# Mutating an antibody against a putative pterin-4-alpha-carbinolamine dehydratase

The starting design is an antibody Fv, a pair of heavy and light variable domains, set against a putative pterin-4-alpha-carbinolamine dehydratase from Flavobacteriaceae. All structures and outcomes here are computed, and none comes from an experiment.

Target sequence: MTLLTQDAIEKKLLRFPDWEYYENAIHVEFEFDNFKDCFSAMSRIAFECEAQNHHPNWTNVYNILTISLSTHSANGVTEKDFKLAEAIETIVEVQE

Starting design: VH: DVQLQESGPSLVKPSQTLSLTCSVTGDSISNRFWSWIRKFPGNRLEYMGYVNFGDRTTYNPSLKSRISITRDTSKNQYYLDLNSVTTEDTATYYCANLSGRYWGQGTLVTVSA VL: DIVLTQSPATLSVTPGNSVSLSCRASQSVGRKLHWYQQKSHESPRLLIKYASTRRSGIPSRFRGRGRGTRFRLSINSVETEDFGMYFCQQRFSKHRTFGGGTKLEIK

Folding the sequences together gives this model.
């Protein structure tokens, strides 16, 4: 489990255009059309977090979901954070 | 509600710098990513670039030698500077947040001698 | 750059009829394709996110579908307020690109 450099993080973020690196984590905000869609996405994300054994720091206010990813044991951002970010993006894109 | 308004000159001479301001109300520019898009005569849209929370920028590769997008959080404004313009830079310029939910009304800039 | 090719360039339709607009990407963009509407003298308006998700307030007659390189926007029973330009935009890469647009006009 290898801590990524800022250069490596920024290169990976080219494929995650809505995510930003700051405060030793990668962050995103998703705006859903309503609370039901937001909560449905969160539920699906939660199952993926359990499957990967990797969990976000996140906040939901009505239709806004804010997610911060870092790897606590590495004290920074690792490939695990991007693996989960990719799954989150897929869930949000397909949303049902 | 979030509102965006472009301002700046409507006429710029070739080789000069085109400078535009986007004024944002209803939200702090510190909370989102902000972009510039332009629409050429003939209805072609071109994404120019954006600025993020930390003043990091991502630019259209075809413009990267000439473009600068900056912000001033104290004025709740962000800016476009496009250097060395030619008549091919004549377009309607829009500011927008990165998600595309909020757009300004657009401002026509003509580059002409 | 990821090139988006929209067809047809112009589509003339009588209100009440249904239409389908095409957007083709030069490489796969997954589902990271949005649709915008722009009426005369207005700013672009986001209609569809992630190929198929309507933005809140967009009528159900608008329907997006597709993934990868081929996408369509359908408008069932076109209304007079629907005439204008339609653009697709890919958001798969940080350099977002737009299609050339389809003009929907009254027959």
């Amino acid at each position: 489990m290898t801590l990524l450099t800022q250069d490596a993080i920024e290169k990976k973020l080219l494929r995650f255009p809505d995510w930003e690196y700051y405060e030793n984590a990668i962050h995103v905000e998703f705006e859903f059309d309503n609370f039901k869609d937001c909560f449905s996405a969160m539920s699906r994300i939660a199952f993926e977090c359990e499957a990967q054994n990797h969990h976000p720091n996140w906040t939901n206010v009505y239709n806004i979901l804010t997610i911060s990813l870092s790897t606590h044991s590495a004290n920074g951002v690792t490939e695990k954070d991007f693996k989960l970010a990719e799954a989150i993006e897929t869930i949000v894109e397909v949303q049902e | 509600d979030v509102q965006l308004q472009e301002s700046g000159p409507s006429l710029v001479k070739p080789s000069q710098t085109l400078s535009l301001t986007c004024s944002v109300t209803g939200d702090s520019i510190s909370n989102r990513f902000w972009s510039w898009i332009r629409k050429f005569p003939g209805n072609r849209l071109e994404y120019m670039g954006y600025v993020n929370f930390g003043d990091r920028t991502t630019y259209n590769p075809s413009l990267k030698s000439r473009i600068s997008i900056t912000r001033d959080t104290s004025k709740n404004q962000y800016y476009l500077d496009l250097n060395s313009v030619t008549t091919e830079d004549t377009a309607t310029y829009y500011c927008a947040n990165l998600s595309g939910r909020y757009w300004g009304q657009g401002t026509l800039v003509t580059v002409s001698a | 750059d990821i090139v988006l090719t929209q067809s047809p360039a112009t589509l003339s339709v009588t209100p009440g009829n249904s239409v389908s607009l095409s957007c083709r990407a030069s490489q796969s963009v997954g589902r990271k394709l949005h649709w915008y509407q722009q009426k005369s003298h207005e700013s672009p308006r986001l209609l569809i996110k992630y190929a198929s998700t309507r933005r809140s307030g967009i009528p159900s007659r608008f329907r997006g579908r597709g993934r990868g390189t081929r996408f369509r926007l359908s408008i069932n029973s076109v209304e007079t307020e629907d005439f204008g330009m339609y653009f697709c935009q890919q958001r798969f890469s940080k350099h977002r690109t737009f299609g050339g647009g389809t003009k929907l006009e009254i027959k």

Numbering is sequential along each chain. Residues marked heavy or light are the antibody's, and unmarked ones are the target's.

Heavy Asn52 and heavy Phe53 rest on Glu20 and Tyr22 in a target strand, while heavy Arg101 forms a salt bridge with Glu31. Light Arg31, light Lys32 and light Tyr50 meet the helix bearing Glu89, Val92 and Glu93. Among the target's loops, light Lys49 and light Ser56 contact Asp33, light Lys94 lies on Pro17, and light Arg96 pairs with Asp18.

Each design is compared with the template, the best design so far.

## Light Arg31 to Trp and light Arg54 to His

Light Arg31, in CDR-L1, lies against Glu93, and light Arg54, in CDR-L2, grazes Asp33. What happens when they become Trp and His?

Predicted binding is weaker, and the template stays. The design has no reliable placement on the target. Removing positive charge near acidic residues may be the cost, though either mutation could be responsible.

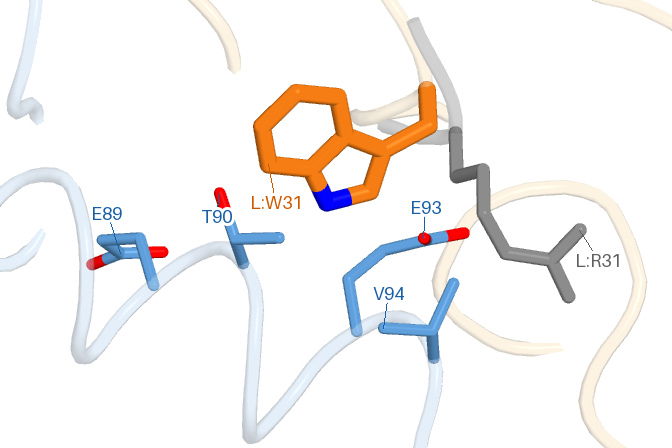
Light Arg31 to Trp near Glu89 and Glu93, with the old side chain gray, the new one orange and target residues blue. Dashes in these pictures mark polar contacts in a single prediction; the description keeps to bonds found in a majority of the models.

## Heavy Asn31 to Arg, heavy Asn52 to Gly and light Thr53 to Asn

Heavy Asn31, in CDR-H1, has no lasting contact. Heavy Asn52, in CDR-H2, rests on Glu20, and light Thr53, in CDR-L2, brushes Glu93 and Gln95. How do these mutations fare together?

Predicted affinity rises, and this design becomes the template. Light Asn53 hydrogen-bonds to the Glu93 backbone and lies against Gln95. Heavy Arg31 skims Glu29 and Val61, while heavy Gly52 makes no regular contact. Heavy Arg56 and light Arg96 gain hydrogen bonds to the backbones of Tyr21 and Pro17, respectively. These bonds may help, but no single mutation can take the credit.

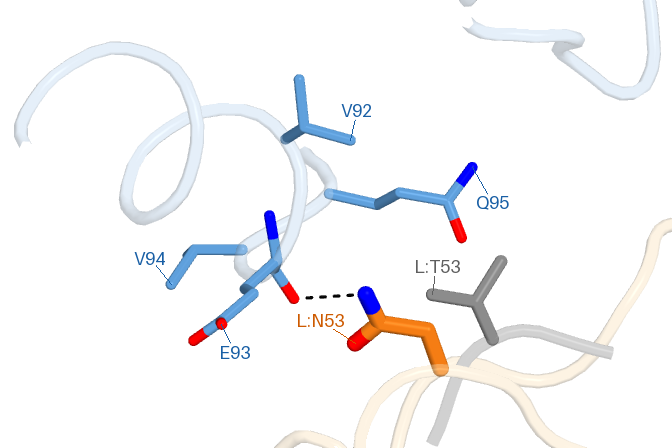
Light Thr53 to Asn beside Glu93 and Gln95.

## Heavy Arg101 to Glu and light Lys94 to Tyr

Heavy Arg101, in CDR-H3, sits against Glu31 and Asp33 and bonds to the backbone of Phe32 and Asp33. Light Lys94, in CDR-L3, touches Pro17 and bonds to the Trp19 backbone. What do Glu and Tyr do here?

Predicted binding is much weaker, with no dependable pose, so both mutations are dropped. Glu would probably repel the neighboring acids, and Tyr may be a poor substitute for lysine's flexible, charged donor.

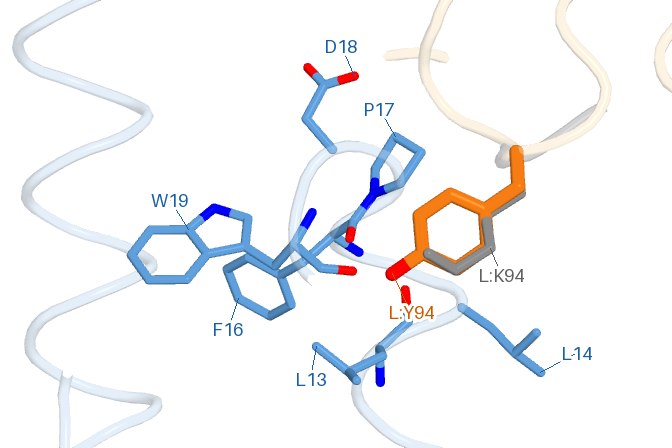
Light Lys94 to Tyr, overlaid on the template's pose, near Pro17, Asp18 and Trp19.

## Heavy Arg101 to Asp, light Tyr50 to Leu and light Phe92 to Ile

Heavy Arg101 lies by Glu31 and Asp33, light Tyr50 of CDR-L2 covers Val92 and Glu93, and light Phe92 of CDR-L3 leans on Arg15. What follows from an acid and smaller hydrophobic side chains?

Predicted affinity falls sharply, and the template is kept. No trustworthy pose emerges. Charge repulsion at heavy position 101 is again plausible, but losing the aromatic rings could also matter.

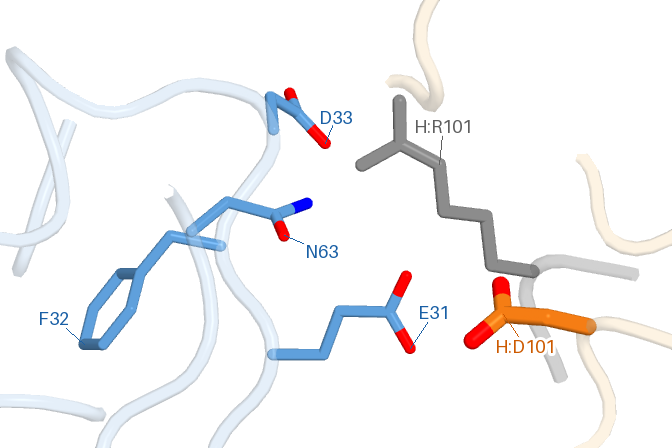
Heavy Arg101 to Asp near Glu31, Phe32 and Asp33.

## Light Lys32 to Thr, light Tyr50 to Ala and light Phe92 to Leu

Light Lys32, in CDR-L1, forms salt bridges with Glu89 and Glu93. Light Tyr50 rests on the same helix, and light Phe92 on Arg15. What is the effect of shrinking them all?

The predicted effect is strongly negative, so none is kept. The design's position is uncertain. Thr lacks lysine's charge and reach, and Ala offers little surface, so together they probably loosen the hold on the helix.

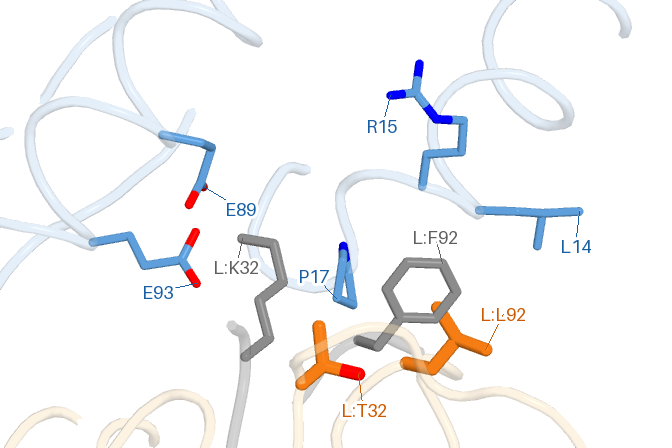
Light Phe92 to Leu and light Lys32 to Thr, with Arg15, Glu89 and Glu93.

## Heavy Arg56 to Phe and heavy Tyr102 to Trp

Heavy Arg56, in CDR-H2, pairs with Glu20, bonds to the Tyr21 backbone and touches Tyr22. Heavy Tyr102, in CDR-H3, just reaches Glu31. How do Phe and Trp compare?

Binding is predicted to be weaker, and the template stands. Heavy Phe56 keeps only the Tyr22 contact, and light Lys32 loses its salt bridge to Glu93. Heavy Trp102 settles against Glu31, heavy Thr58 bonds to Glu20, and light Arg31 engages Glu93, but these gains apparently fail to offset the lost charge pairs and backbone bond.

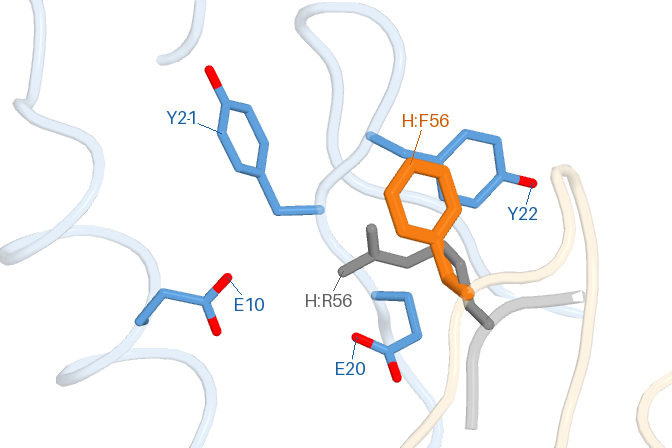
Heavy Arg56 to Phe beside Glu20, Tyr21 and Tyr22.

## Heavy Phe53 to Pro and light Lys94 to Arg

Heavy Phe53, in CDR-H2, lies on Tyr22, while light Lys94 contacts Pro17 and the Trp19 backbone. What changes with Pro and Arg?

Predicted binding is stronger, making this the new template. Heavy Pro53 still touches Tyr22. Light Arg94 bonds to the backbones of Leu13, Phe16, Pro17 and Trp19 and pairs with Glu20, and heavy Arg32 gains a salt bridge to Glu29. Arginine's broad guanidinium group likely suits this cluster of carbonyls, although Pro may contribute too.

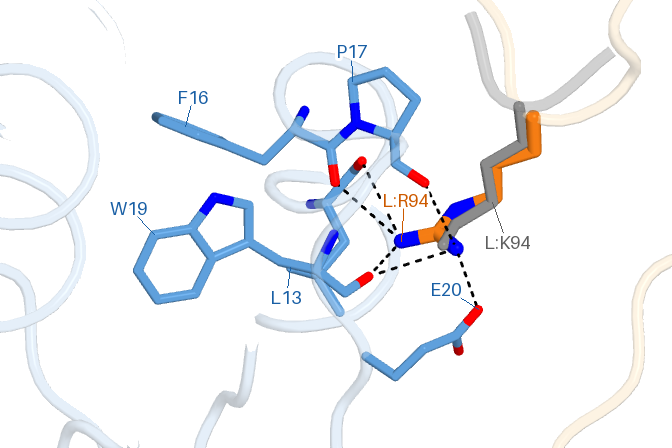
Light Lys94 to Arg among Leu13, Phe16, Pro17, Trp19 and Glu20.

## Heavy Asn97 to Asp

Heavy Asn97, in CDR-H3, hydrogen-bonds to Glu31. How does an acid of nearly the same shape behave?

Predicted affinity falls steeply, and Asn stays. The design finds no convincing pose. This lone mutation turns a hydrogen-bond donor into a negative charge facing Glu31, which probably replaces attraction with repulsion.

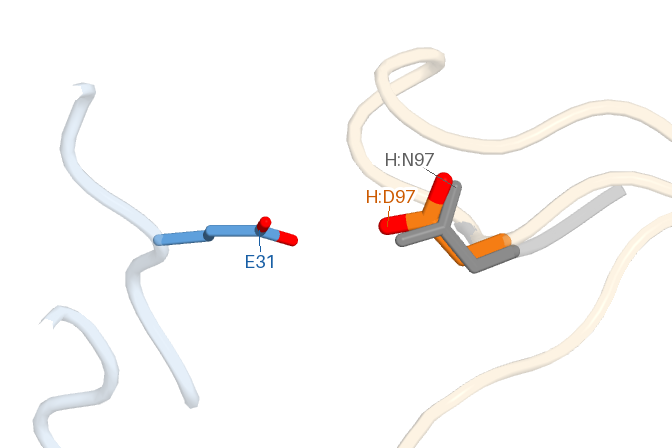
Heavy Asn97 to Asp next to Glu31.

## Heavy Leu98 to Lys

Heavy Leu98, next along CDR-H3, has no consistent target contact. What does Lys do in its place?

The predicted effect is positive, and Lys joins the template. It bonds to the Asp18 backbone and forms a salt bridge with Glu20. A long, positive side chain seems to reach partners that leucine cannot use.

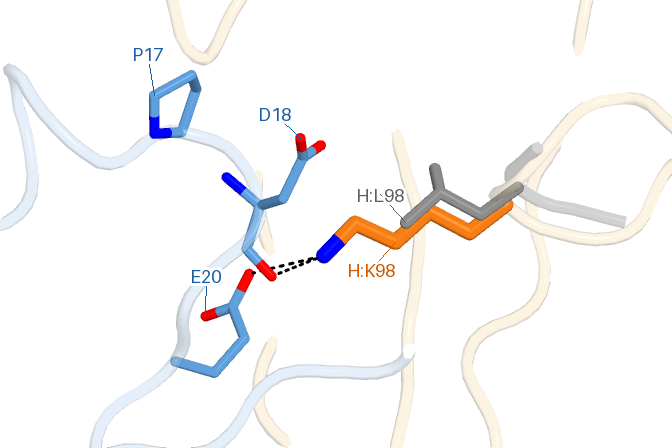
Heavy Leu98 to Lys near Pro17, Asp18 and Glu20.

## Light Phe92 to Tyr

Light Phe92 now only grazes Leu14 and Pro17. Does adding a hydroxyl matter?

Predicted binding is essentially unchanged, so Phe remains. Tyr makes the same faint contacts, and its hydroxyl apparently finds no partner.

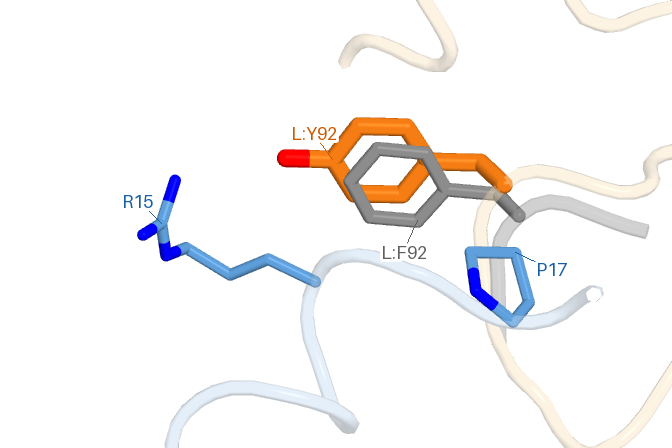
Light Phe92 to Tyr near Arg15 and Pro17.

## Heavy Phe33 to Leu, heavy Arg101 to His and light Lys49 to His

Heavy Phe33, in CDR-H1, rests on Glu20 and Tyr22. Heavy Arg101 pairs with Glu31, and light Lys49, in the framework, pairs with Asp33 and bonds to the Glu31 backbone. Where do these mutations lead?

Predicted affinity falls, and the template holds. Heavy Leu33 only brushes Glu29. Heavy His101 touches Glu31 and bonds to Asp33, which light His49 hardly reaches. Heavy Lys98 gains a salt bridge to Asp18 and light Arg55 meets Asp33, but the salt bridges at the mutated positions are gone. Histidine, shorter and mostly neutral, is a likely cause.

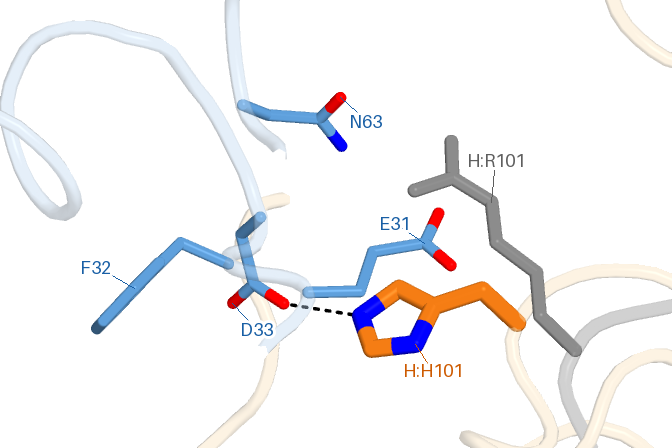
Heavy Arg101 to His near Glu31 and Asp33.

## Light Arg55 to Tyr

Light Arg55, in CDR-L2, makes only glancing contact with Asp33. What does Tyr bring to this edge?

Predicted binding is weaker, so Arg is retained. Tyr skims Glu31 and Asp33. The contacts explain little, but arginine may attract these acids from a distance.

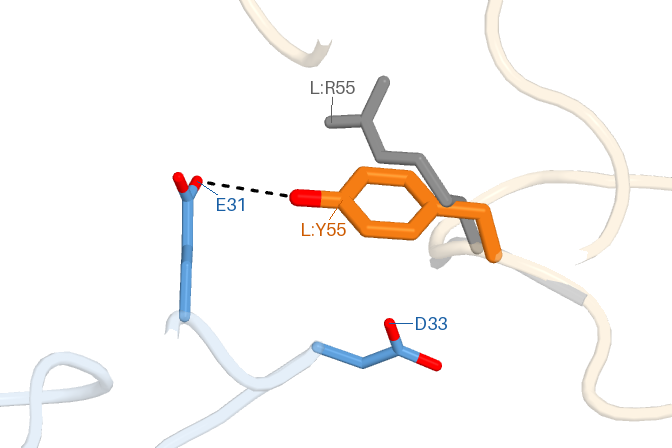
Light Arg55 to Tyr near Glu31 and Asp33.

## Heavy Phe33 to Thr

Heavy Phe33 lies against Glu20 and Tyr22. What happens with a small polar residue there?

Predicted affinity rises, and Thr is carried forward. It only grazes Glu29, heavy Tyr50 stops resting on Glu20, and heavy Lys98 switches its salt bridge from Glu20 to Asp18. These contacts do not account for the gain, especially as Leu at this position also grazed Glu29.

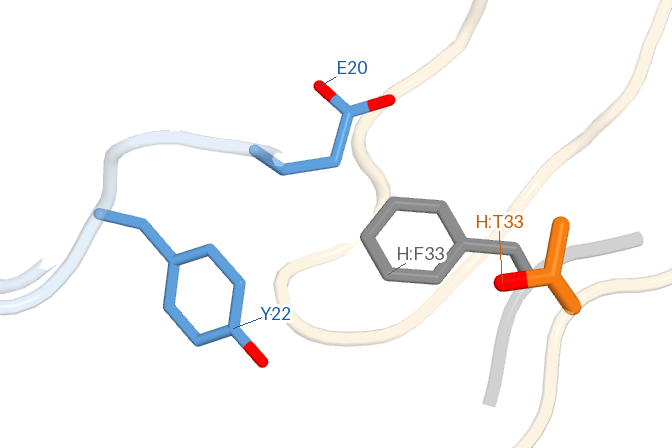
Heavy Phe33 to Thr beside Glu20 and Tyr22.

## Light Phe92 to Tyr on the updated template

Light Phe92 now brushes just Pro17. How does Tyr fare in this setting?

The predicted effect is neutral, and the template keeps Phe. Tyr likewise skims Pro17, suggesting that either ring serves at this margin.

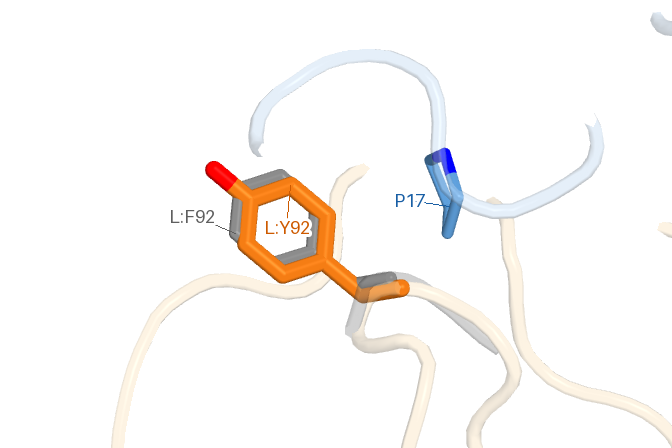
Light Phe92 to Tyr beside Pro17.

## Heavy Pro53 to Leu and heavy Arg56 to Lys

Heavy Pro53 touches Tyr22. Heavy Arg56 pairs with Glu10 and Glu20, lies on Glu20 and Tyr22, and bonds to the Tyr21 backbone. What comes of Leu and Lys?

Predicted binding is stronger, and both enter the template. Heavy Leu53 spreads across Tyr22, His27 and Val28. Heavy Lys56 keeps the packing and backbone bond without the salt bridges. Heavy Thr33 now hydrogen-bonds to Glu29, and heavy Arg31 settles on Val61, while heavy Arg32 stops resting on Glu29 and heavy Lys98 loses its Asp18 backbone bond. A closer fit along the strands may explain the gain, though neither mutation is tested alone.

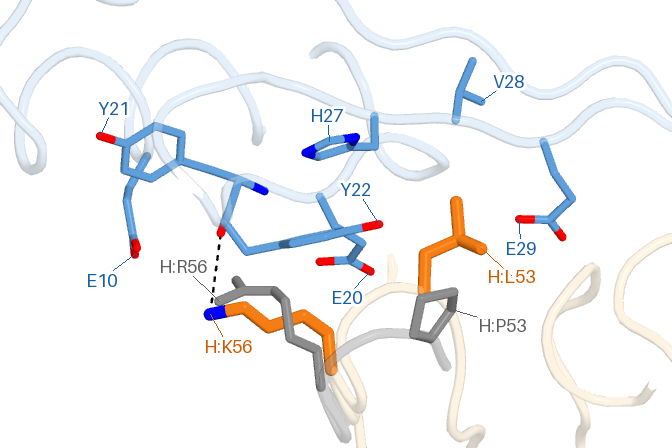
Heavy Arg56 to Lys and heavy Pro53 to Leu, with Glu20, Tyr21, Tyr22, His27 and Val28.

## The resulting design

That last design is the best overall, with a confidently modelled interface and much stronger predicted binding than the start. It carries heavy Arg31, Thr33, Gly52, Leu53, Lys56 and Lys98, plus light Asn53 and Arg94.

Final design: VH: DVQLQESGPSLVKPSQTLSLTCSVTGDSISRRTWSWIRKFPGNRLEYMGYVGLGDKTTYNPSLKSRISITRDTSKNQYYLDLNSVTTEDTATYYCANKSGRYWGQGTLVTVSA VL: DIVLTQSPATLSVTPGNSVSLSCRASQSVGRKLHWYQQKSHESPRLLIKYASNRRSGIPSRFRGRGRGTRFRLSINSVETEDFGMYFCQQRFSRHRTFGGGTKLEIK

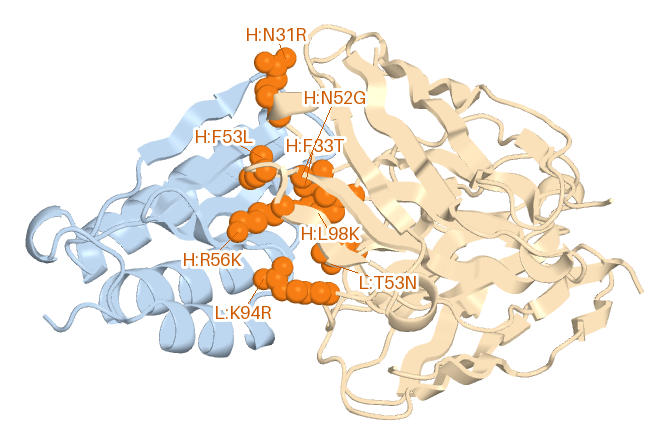
The whole final complex, with the target pale blue, the antibody pale orange and side chains that differ from the start as orange spheres.

## What this target wants

The predictions favor positive charges and hydrogen-bond donors facing this acidic surface. Around Glu31 and Asp33, that means heavy Asn97, heavy Arg101 and light Lys49, with light Arg55 nearby. Heavy Lys98, light Arg94 and light Arg96 serve Asp18 and its surroundings, and heavy Lys56 donates to the Tyr21 backbone. On the helix, light Lys32 pairs with Glu89 and Glu93, beside the ring of light Tyr50 and the amide of light Asn53.

Along the strands, the favored design places hydrophobic heavy Leu53 on Tyr22 and small, polar heavy Thr33 by Glu29. Light position 92 accepts Phe or Tyr.

The predictions argue against acids facing Glu31 and against trading positive residues near the target's acids for aromatic rings. Single mutations support these points at heavy position 97 and light position 55, while the other warnings rest on combined mutations and are less certain.